Client: How does a nanobody grip a site where greasy side chains lie among charges and strand backbone? The target is a CYTH domain-containing protein from the FCB group.

Target: MLEMELKFRVEEFGPIEETLARLGVSAGEAVEENNLVLDMMGGPLRGTDTLFRLRNCEGGTLVTVKKPLPSTALKVRREEEAVLACSQEKALELFGLLGYGVVYSYRKTRRQCRVGNATVCLDSLWFGDFVEIEAASEEAVLEAAGLLGLDPDEGIRFSYAALEKDAESGIQY

Starting nanobody, numbered sequentially along the chain: QVQLVESGGGLVQAGGSLRLSCAASGFTVSLYFMYWYRQAPGKEREWVAAISQGDDSTEYADSVKGRFTISRDNAKNTVYLQMNSLKPEDTAVYYCYVVVLGPYWGQGTQVTVSA

Predicted starting complex, target first:
Amino acid sequence: MLEMELKFRVEEFGPIEETLARLGVSAGEAVEENNLVLDMMGGPLRGTDTLFRLRNCEGGTLVTVKKPLPSTALKVRREEEAVLACSQEKALELFGLLGYGVVYSYRKTRRQCRVGNATVCLDSLWFGDFVEIEAASEEAVLEAAGLLGLDPDEGIRFSYAALEKDAESGIQY
Amino acid sequence: QVQLVESGGGLVQAGGSLRLSCAASGFTVSLYFMYWYRQAPGKEREWVAAISQGDDSTEYADSVKGRFTISRDNAKNTVYLQMNSLKPEDTAVYYCYVVVLGPYWGQGTQVTVSA
Repeated sequence: MLEMELKFRVEEFGPIEETLARLGVSAGEAVEENNLVLDMMGGPLRGTDTLFRLRNCEGGTLVTVKKPLPSTALKVRREEEAVLACSQEKALELFGLLGYGVVYSYRKTRRQCRVGNATVCLDSLWFGDFVEIEAASEEAVLEAAGLLGLDPDEGIRFSYAALEKDAESGIQY
Repeated sequence: QVQLVESGGGLVQAGGSLRLSCAASGFTVSLYFMYWYRQAPGKEREWVAAISQGDDSTEYADSVKGRFTISRDNAKNTVYLQMNSLKPEDTAVYYCYVVVLGPYWGQGTQVTVSA
């Protein structure tokens, strides 16, 4: 599946929530996400801008792999996901036998909803609050941003890992 | 909760040896990459060694290759750093490090190598 996304840092969610209400959309229940980014020693996946991630979810552990694709405007990745019916610990044991281990982790509280053909996420992390817009097309991302009053030229194309690194300045893994 | 406690530091003459221990609790060491870092006075913290989960593959900073060995004892949930042929340049506070649900550092153990 193609994934296109744009992030927006916000001071607070209130204005976005008011806009969602006017659109007849309610943000979903808040979910705490525990994300474990996996790589082999030496970082070969990071070296190719490939994301391999485990996340807790209903039914077990969500496995996500994102690989970069060329793009002119938005960051475009091929994304594949599957739910393993096991704990994150068991998934770590399994992938550990292949040489993978945790190289980065982050926790966030997420509420999500649909706006047009896009998924809109209200994410709260220790270093800030963000609105993330994801869709299979650039048009859907930009349409949702417009409906929410968010300027695409102010959008962030960096990962949360990159944003956290900037916030902490000089902290190493 | 995740906790790392280093021990085994001390004063040693150049050419000597020390073995550092990192006792871990709140997680299973065999499931995570485990690291040693060090910080000399007035310098930035630098990576020293890493051991992978599963197959126990190891990597070392160039400055310590052939002299230092990282290992772990899963039954004791403990990681070790065997330091041989120590040099005054190895003088630093040594830290154990892991990423679980966040980065965690130990409190550090001082190693001092006299000429």

Consultant: It has to cover nonpolar surface without leaving polar groups unpartnered. All structures and binding effects here are computed, not measured.

Client: Should V99I be considered a gain-of-binding mutation?

Consultant: Yes, a gain is predicted, and this design becomes the parent. In CDR3, Val99 rests against the target's Val102 and Tyr104. Isoleucine keeps both and reaches Val103, so its extra carbon probably covers more of that strand.

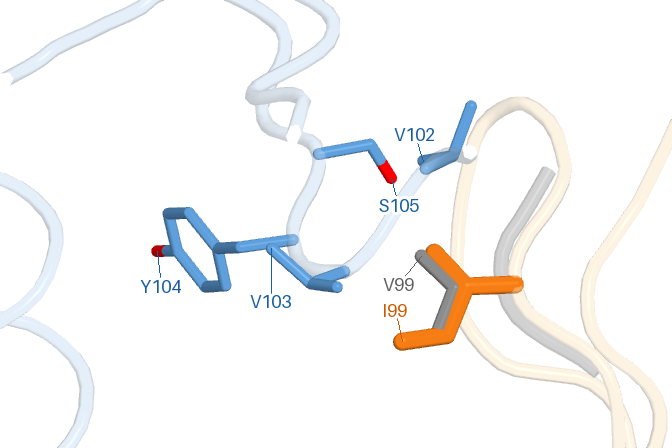
V99I beside target Val102, Val103, Tyr104 and Ser105, with the old side chain gray, the new orange and the target blue. Each close-up shows one of several predicted models, with close polar atoms joined by dashes; a bond that most other predictions lack is treated as absent in the text.

Client: Does F33G improve binding?

Consultant: No, predicted binding is far worse. The CDR1 ring spans the target's Asp39, Met40, Met41, Tyr100, Gly101 and Val103. With glycine, no reliable pose emerges, which suggests that the ring anchors the interface.

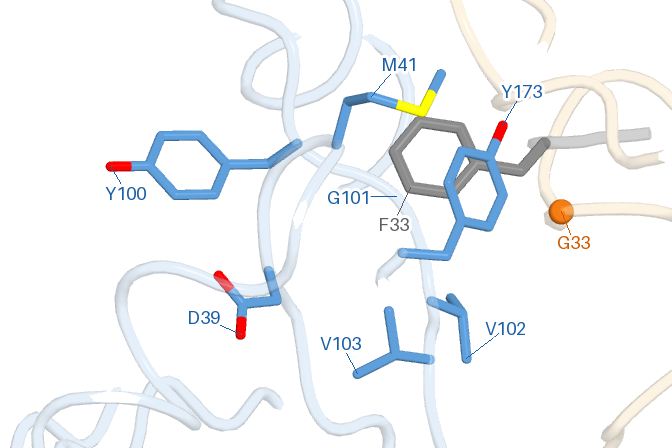
F33G with target Asp39, Met41, Tyr100, Gly101 and Val103.

Client: Assess whether L31P damages binding.

Consultant: It doesn't; modelled binding holds, and the parent stays. In CDR1, Leu31 lies against the target's helical Glu89 and Glu93, while proline meets Leu92 and Glu93. Binder Gly54 gains a backbone hydrogen bond to target Gly96, but binder Gln53 loses its Gly96 contact and its bond to target Tyr100. These changes may cancel.

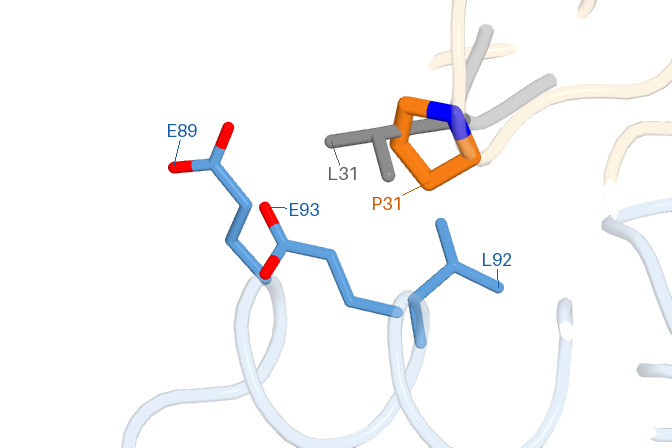
L31P with target Glu89, Leu92 and Glu93.

Client: How would L31R fare against the parent?

Consultant: Likely on par, by prediction. Arginine gives up target Glu89 and forms a salt bridge with Glu93. Meanwhile binder Tyr32 leaves target Leu92 and Val102, and binder Gly102 loses its hydrogen bond to target Ser105, perhaps offsetting the charge pair.

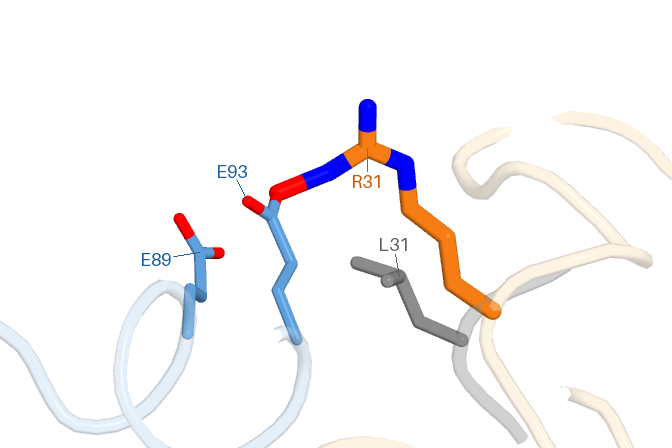
L31R with target Glu89 and Glu93.

Client: Is L31I+Q53P+L101E predicted to improve on the parent?

Consultant: Yes, and it becomes the new parent. Ile31 trades target Glu89 for nonpolar Leu92, keeping Glu93. In CDR2, Pro53 gives up glutamine's hydrogen bond to the target's Tyr100 backbone and lies over Gly96 and Gly101, where a compact ring plausibly fits. In CDR3, Glu101 exchanges leucine's contact with target Leu36 for a backbone hydrogen bond to Ser105. Binder Phe33 also loses target Tyr100. No single mutation can take the credit.

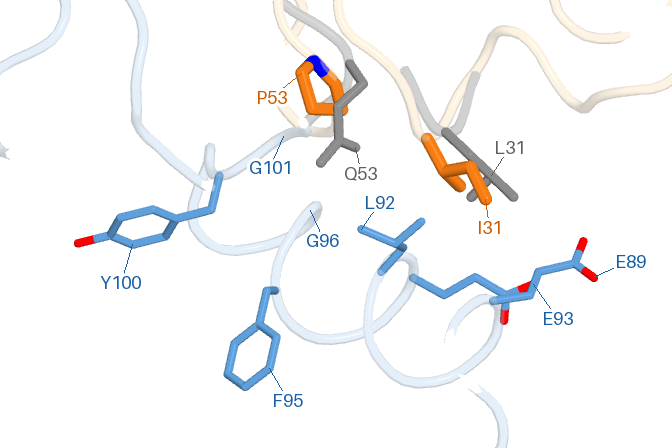
Q53P and L31I with target Leu92, Glu93, Gly96, Tyr100 and Gly101.

Client: Does Y32M+S52M+E101Y count as a gain of binding?

Consultant: No, the predicted loss is large. Binder Tyr32 touches target Leu92 and Val102, whereas methionine keeps only Val102. Ser52 in CDR2 grazes target Met41, while methionine presses on Met41 and Gly99. Binder Tyr101 reaches target Asn34 and Leu36 and hydrogen bonds to Gln88, but the Ser105 bond goes. The new contacts apparently fail to compensate, though the blame can't be divided.

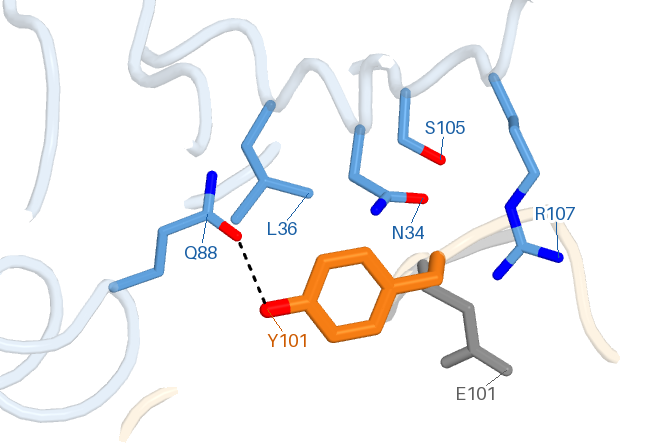
E101Y with target Asn34, Leu36, Gln88 and Ser105.

Client: Does I51D strengthen binding?

Consultant: No, it is computed to be far weaker. Either residue at this CDR2 position only brushes target Met41, yet the pose shifts. Binder Ile31 leaves target Glu93 for Val102, binder Tyr32 leaves Leu92 and hydrogen bonds to Ser105, and binder Pro53 loses Gly96. Isoleucine here usually faces the nanobody's core, so a charge may unsettle the loop's support.

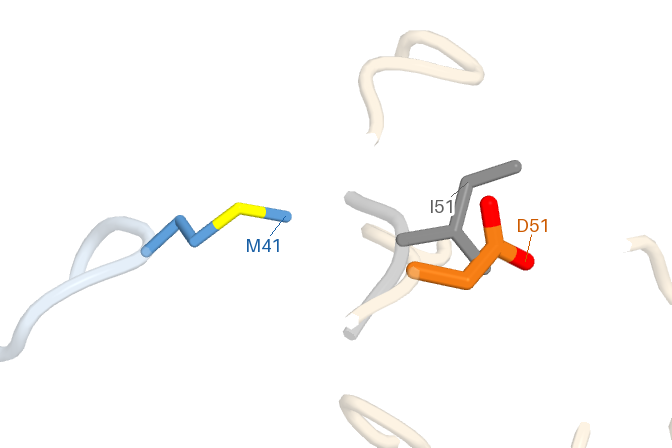
I51D with target Met41.

Client: Does S52Y+P53W+E101H damage binding?

Consultant: It does, severely, in the prediction. The parent's light touch on target Met41, its fit over Gly96 and Gly101, and its Glu101 bond to target Ser105 give way to no dependable pose. Two adjacent aromatics may crowd CDR2, but histidine could also contribute.

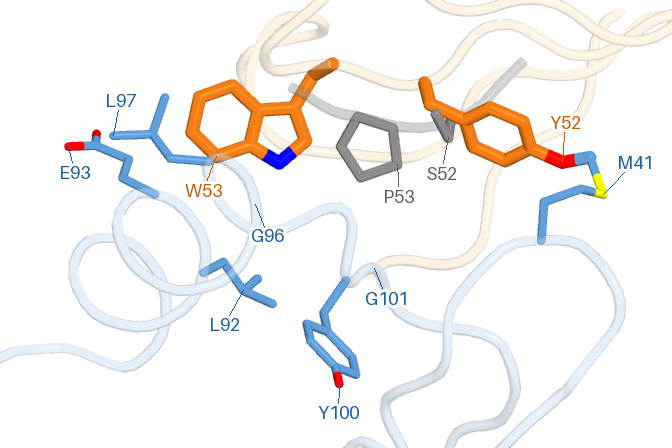
P53W and S52Y with target Met41, Gly96, Tyr100 and Gly101.

Client: Were the binder to carry I31V+F33K+G54A, how would it fare?

Consultant: Likely far worse, with no trustworthy pose predicted. In the parent, Ile31 meets the target helix, Phe33 covers the patch around target Met41, and Gly54 skims target Gly96 and Leu97. Putting a charge in the ring's place is my suspect, given F33G, but it isn't isolated.

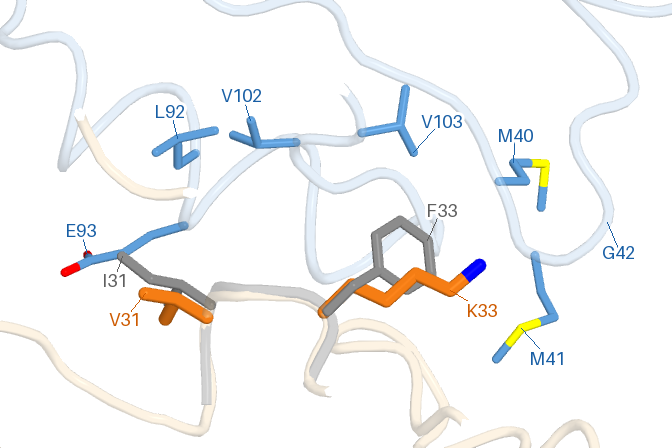
F33K and I31V, laid onto the parent's pose, with target Met40, Met41, Leu92, Glu93 and Val103.

Client: Is V100A predicted to be an improvement?

Consultant: No, it is roughly equal and isn't kept. In CDR3, Val100 only grazes target Leu36, Val102 and Ser105. Alanine bonds to Ser105 through its backbone, so the side chain seems to matter little.

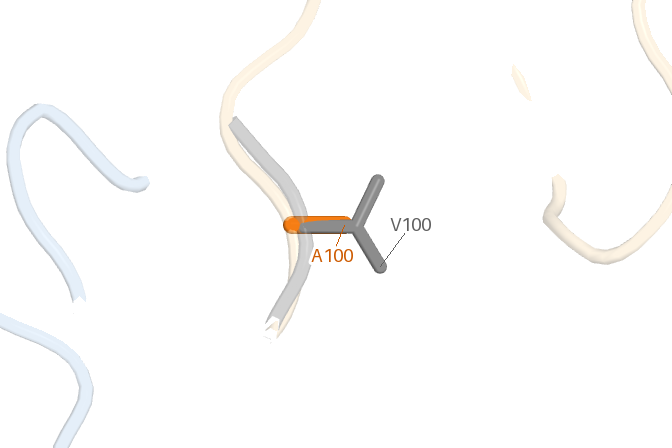
V100A, with no target residue close enough to draw.

Client: Should G102E be considered a gain?

Consultant: No, predicted binding is neutral, and glycine stays. This CDR3 position swaps a backbone hydrogen bond to target Ser105 for a salt bridge with Arg107, apparently an even trade.

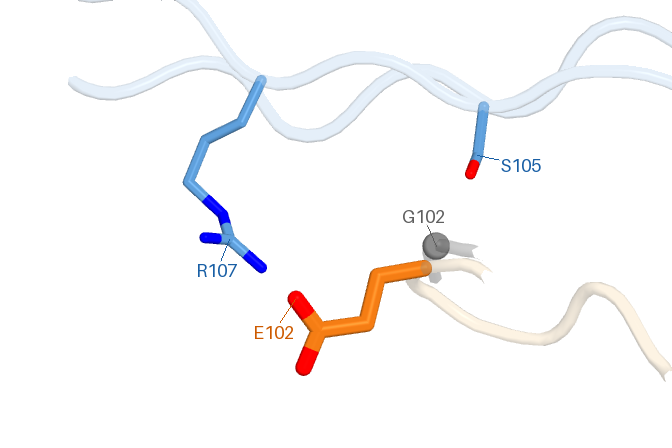
G102E with target Ser105 and Arg107.

Client: Does I51W improve binding?

Consultant: No, modelled binding falls steeply. Tryptophan, like isoleucine, hardly reaches target Met41, and binder Pro53 loses target Gly96. Since aspartate costs that contact too, I infer that this position holds CDR2 in shape and tolerates neither charge nor great bulk.

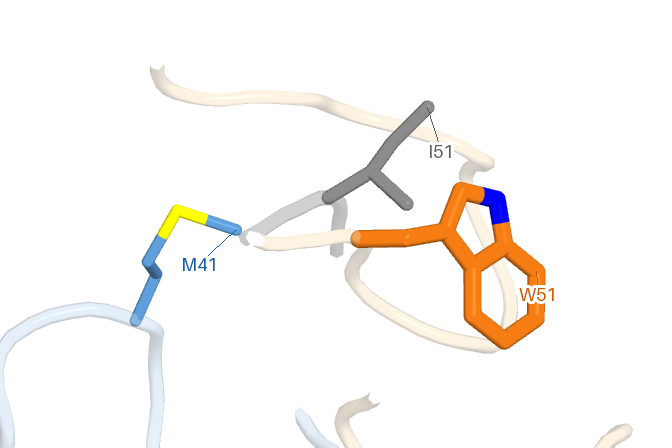
I51W with target Met41.

Client: Assess whether Y32H+F33Y+S52Y harms binding.

Consultant: It does; predicted binding suffers badly, and no convincing pose remains. The mutations alter the rings covering target Leu92, Val102 and the Met41 patch, and enlarge the serine beside it. Added polarity or crowding could be responsible. Every design enlarging Ser52 fares badly, but each carries other mutations.

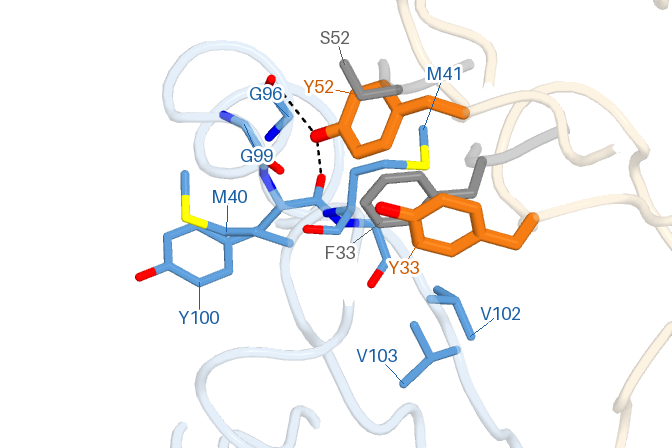
F33Y and S52Y with target Met40, Met41, Gly99, Gly101 and Val103.

Client: How would V100I compare with the parent?

Consultant: Likely level, in the model, so valine stays. Where valine brushes the target, isoleucine makes the same backbone bond to Ser105 as alanine. Neither a smaller nor a larger side chain appears to help.

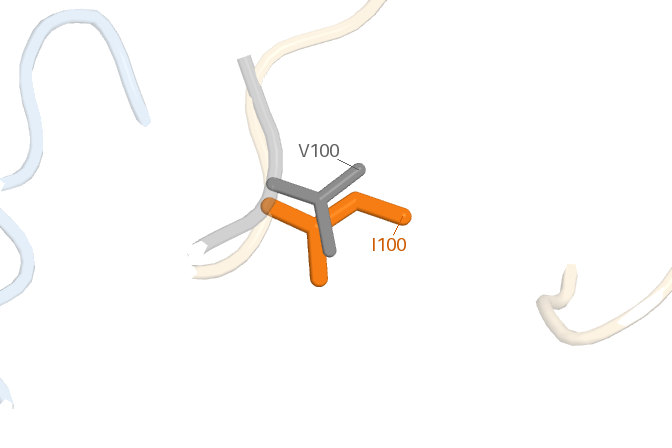
V100I, with no target residue near enough to show.

Client: Is P53L predicted to be a step forward?

Consultant: No, a large step backward. Leucine keeps target Gly96 but trades Gly101 for Gly99, while binder Phe33 regains target Tyr100. The contacts hardly explain so large a drop; proline's compactness or its restraint on the loop may matter.

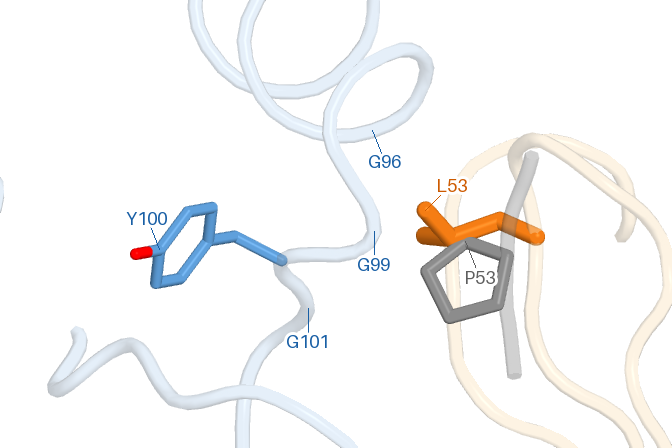
P53L with target Gly96, Gly99, Tyr100 and Gly101.

Client: Is S57K a gain-of-binding mutation?

Consultant: Yes, it gains predicted binding and becomes the parent. Serine and lysine at this CDR2 position both just skim target Met41, so contacts don't account for it. A positive charge might suit this acidic target, but no salt bridge appears.

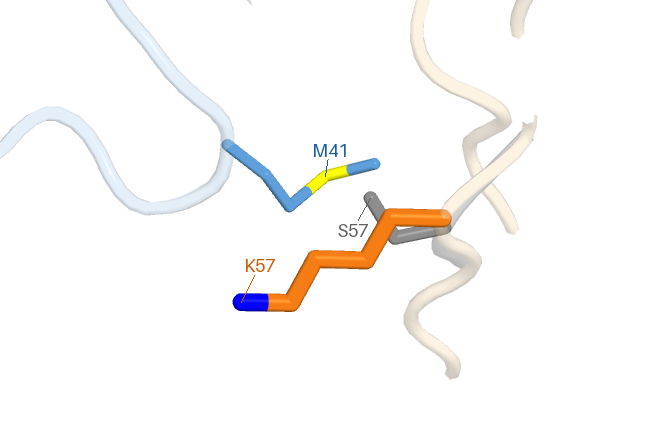
S57K with target Met41.

Client: Does D55G improve binding?

Consultant: No, computed binding is worse. Asp55 in CDR2 lightly touches target Gly96 and Gly99, while glycine makes no lasting contact. Binder Lys57 settles onto target Met41, but binder Pro53 loses target Gly101, perhaps because the loop loosens.

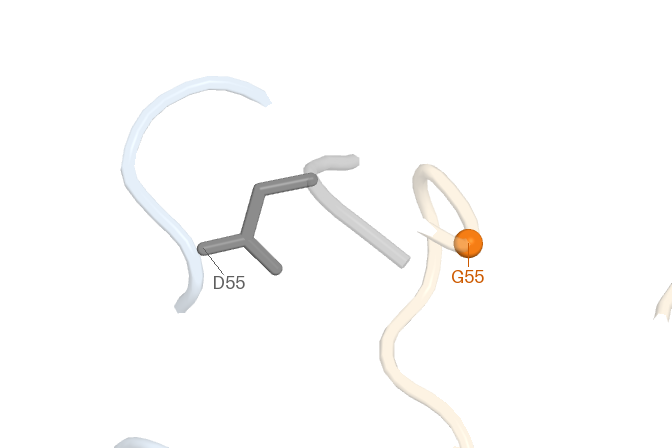
D55G, with the old binder laid onto the new pose and no target residue close enough to draw.

Client: Which design is best overall?

Consultant: The one carrying L31I+Q53P+S57K+V99I+L101E. Its predicted binding is far better than the start's, with moderate confidence in the interface.

Final sequence: QVQLVESGGGLVQAGGSLRLSCAASGFTVSIYFMYWYRQAPGKEREWVAAISPGDDKTEYADSVKGRFTISRDNAKNTVYLQMNSLKPEDTAVYYCYVIVEGPYWGQGTQVTVSA

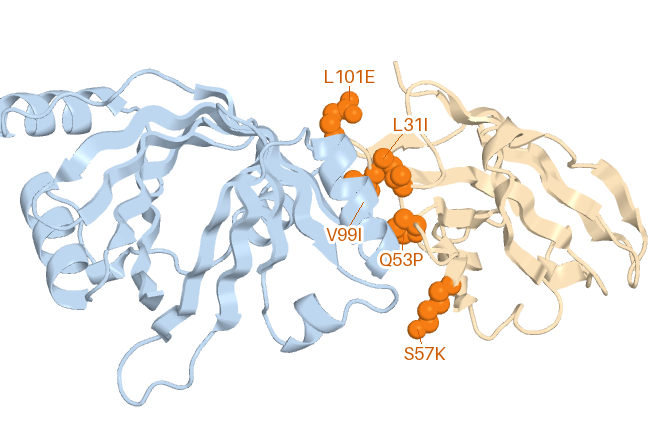
The final complex, with the target pale blue, the binder pale orange and the changed side chains as orange spheres.

Client: What does this target want from a binder?

Consultant: The predictions favor nonpolar cover: binder Phe33 over target Met40, Met41 and Val103, binder Tyr32 on Leu92 and Val102, and binder Ile99 along the strand from Val102 to Tyr104. They favor compact Pro53 against the target's glycines, and CDR3 backbone hydrogen bonds to target Ser105.

Behind those contacts, they prefer the binder's Ile51, Asp55 and Lys57, and possibly a small residue at 52. Binder positions 31, 100 and 102 tolerate the single changes tried, though salt bridges from 31 or 102 bring no net gain. The changes to avoid are removing the Phe33 ring, putting charge or bulk at 51, replacing Pro53 with leucine and trimming Asp55 to glycine.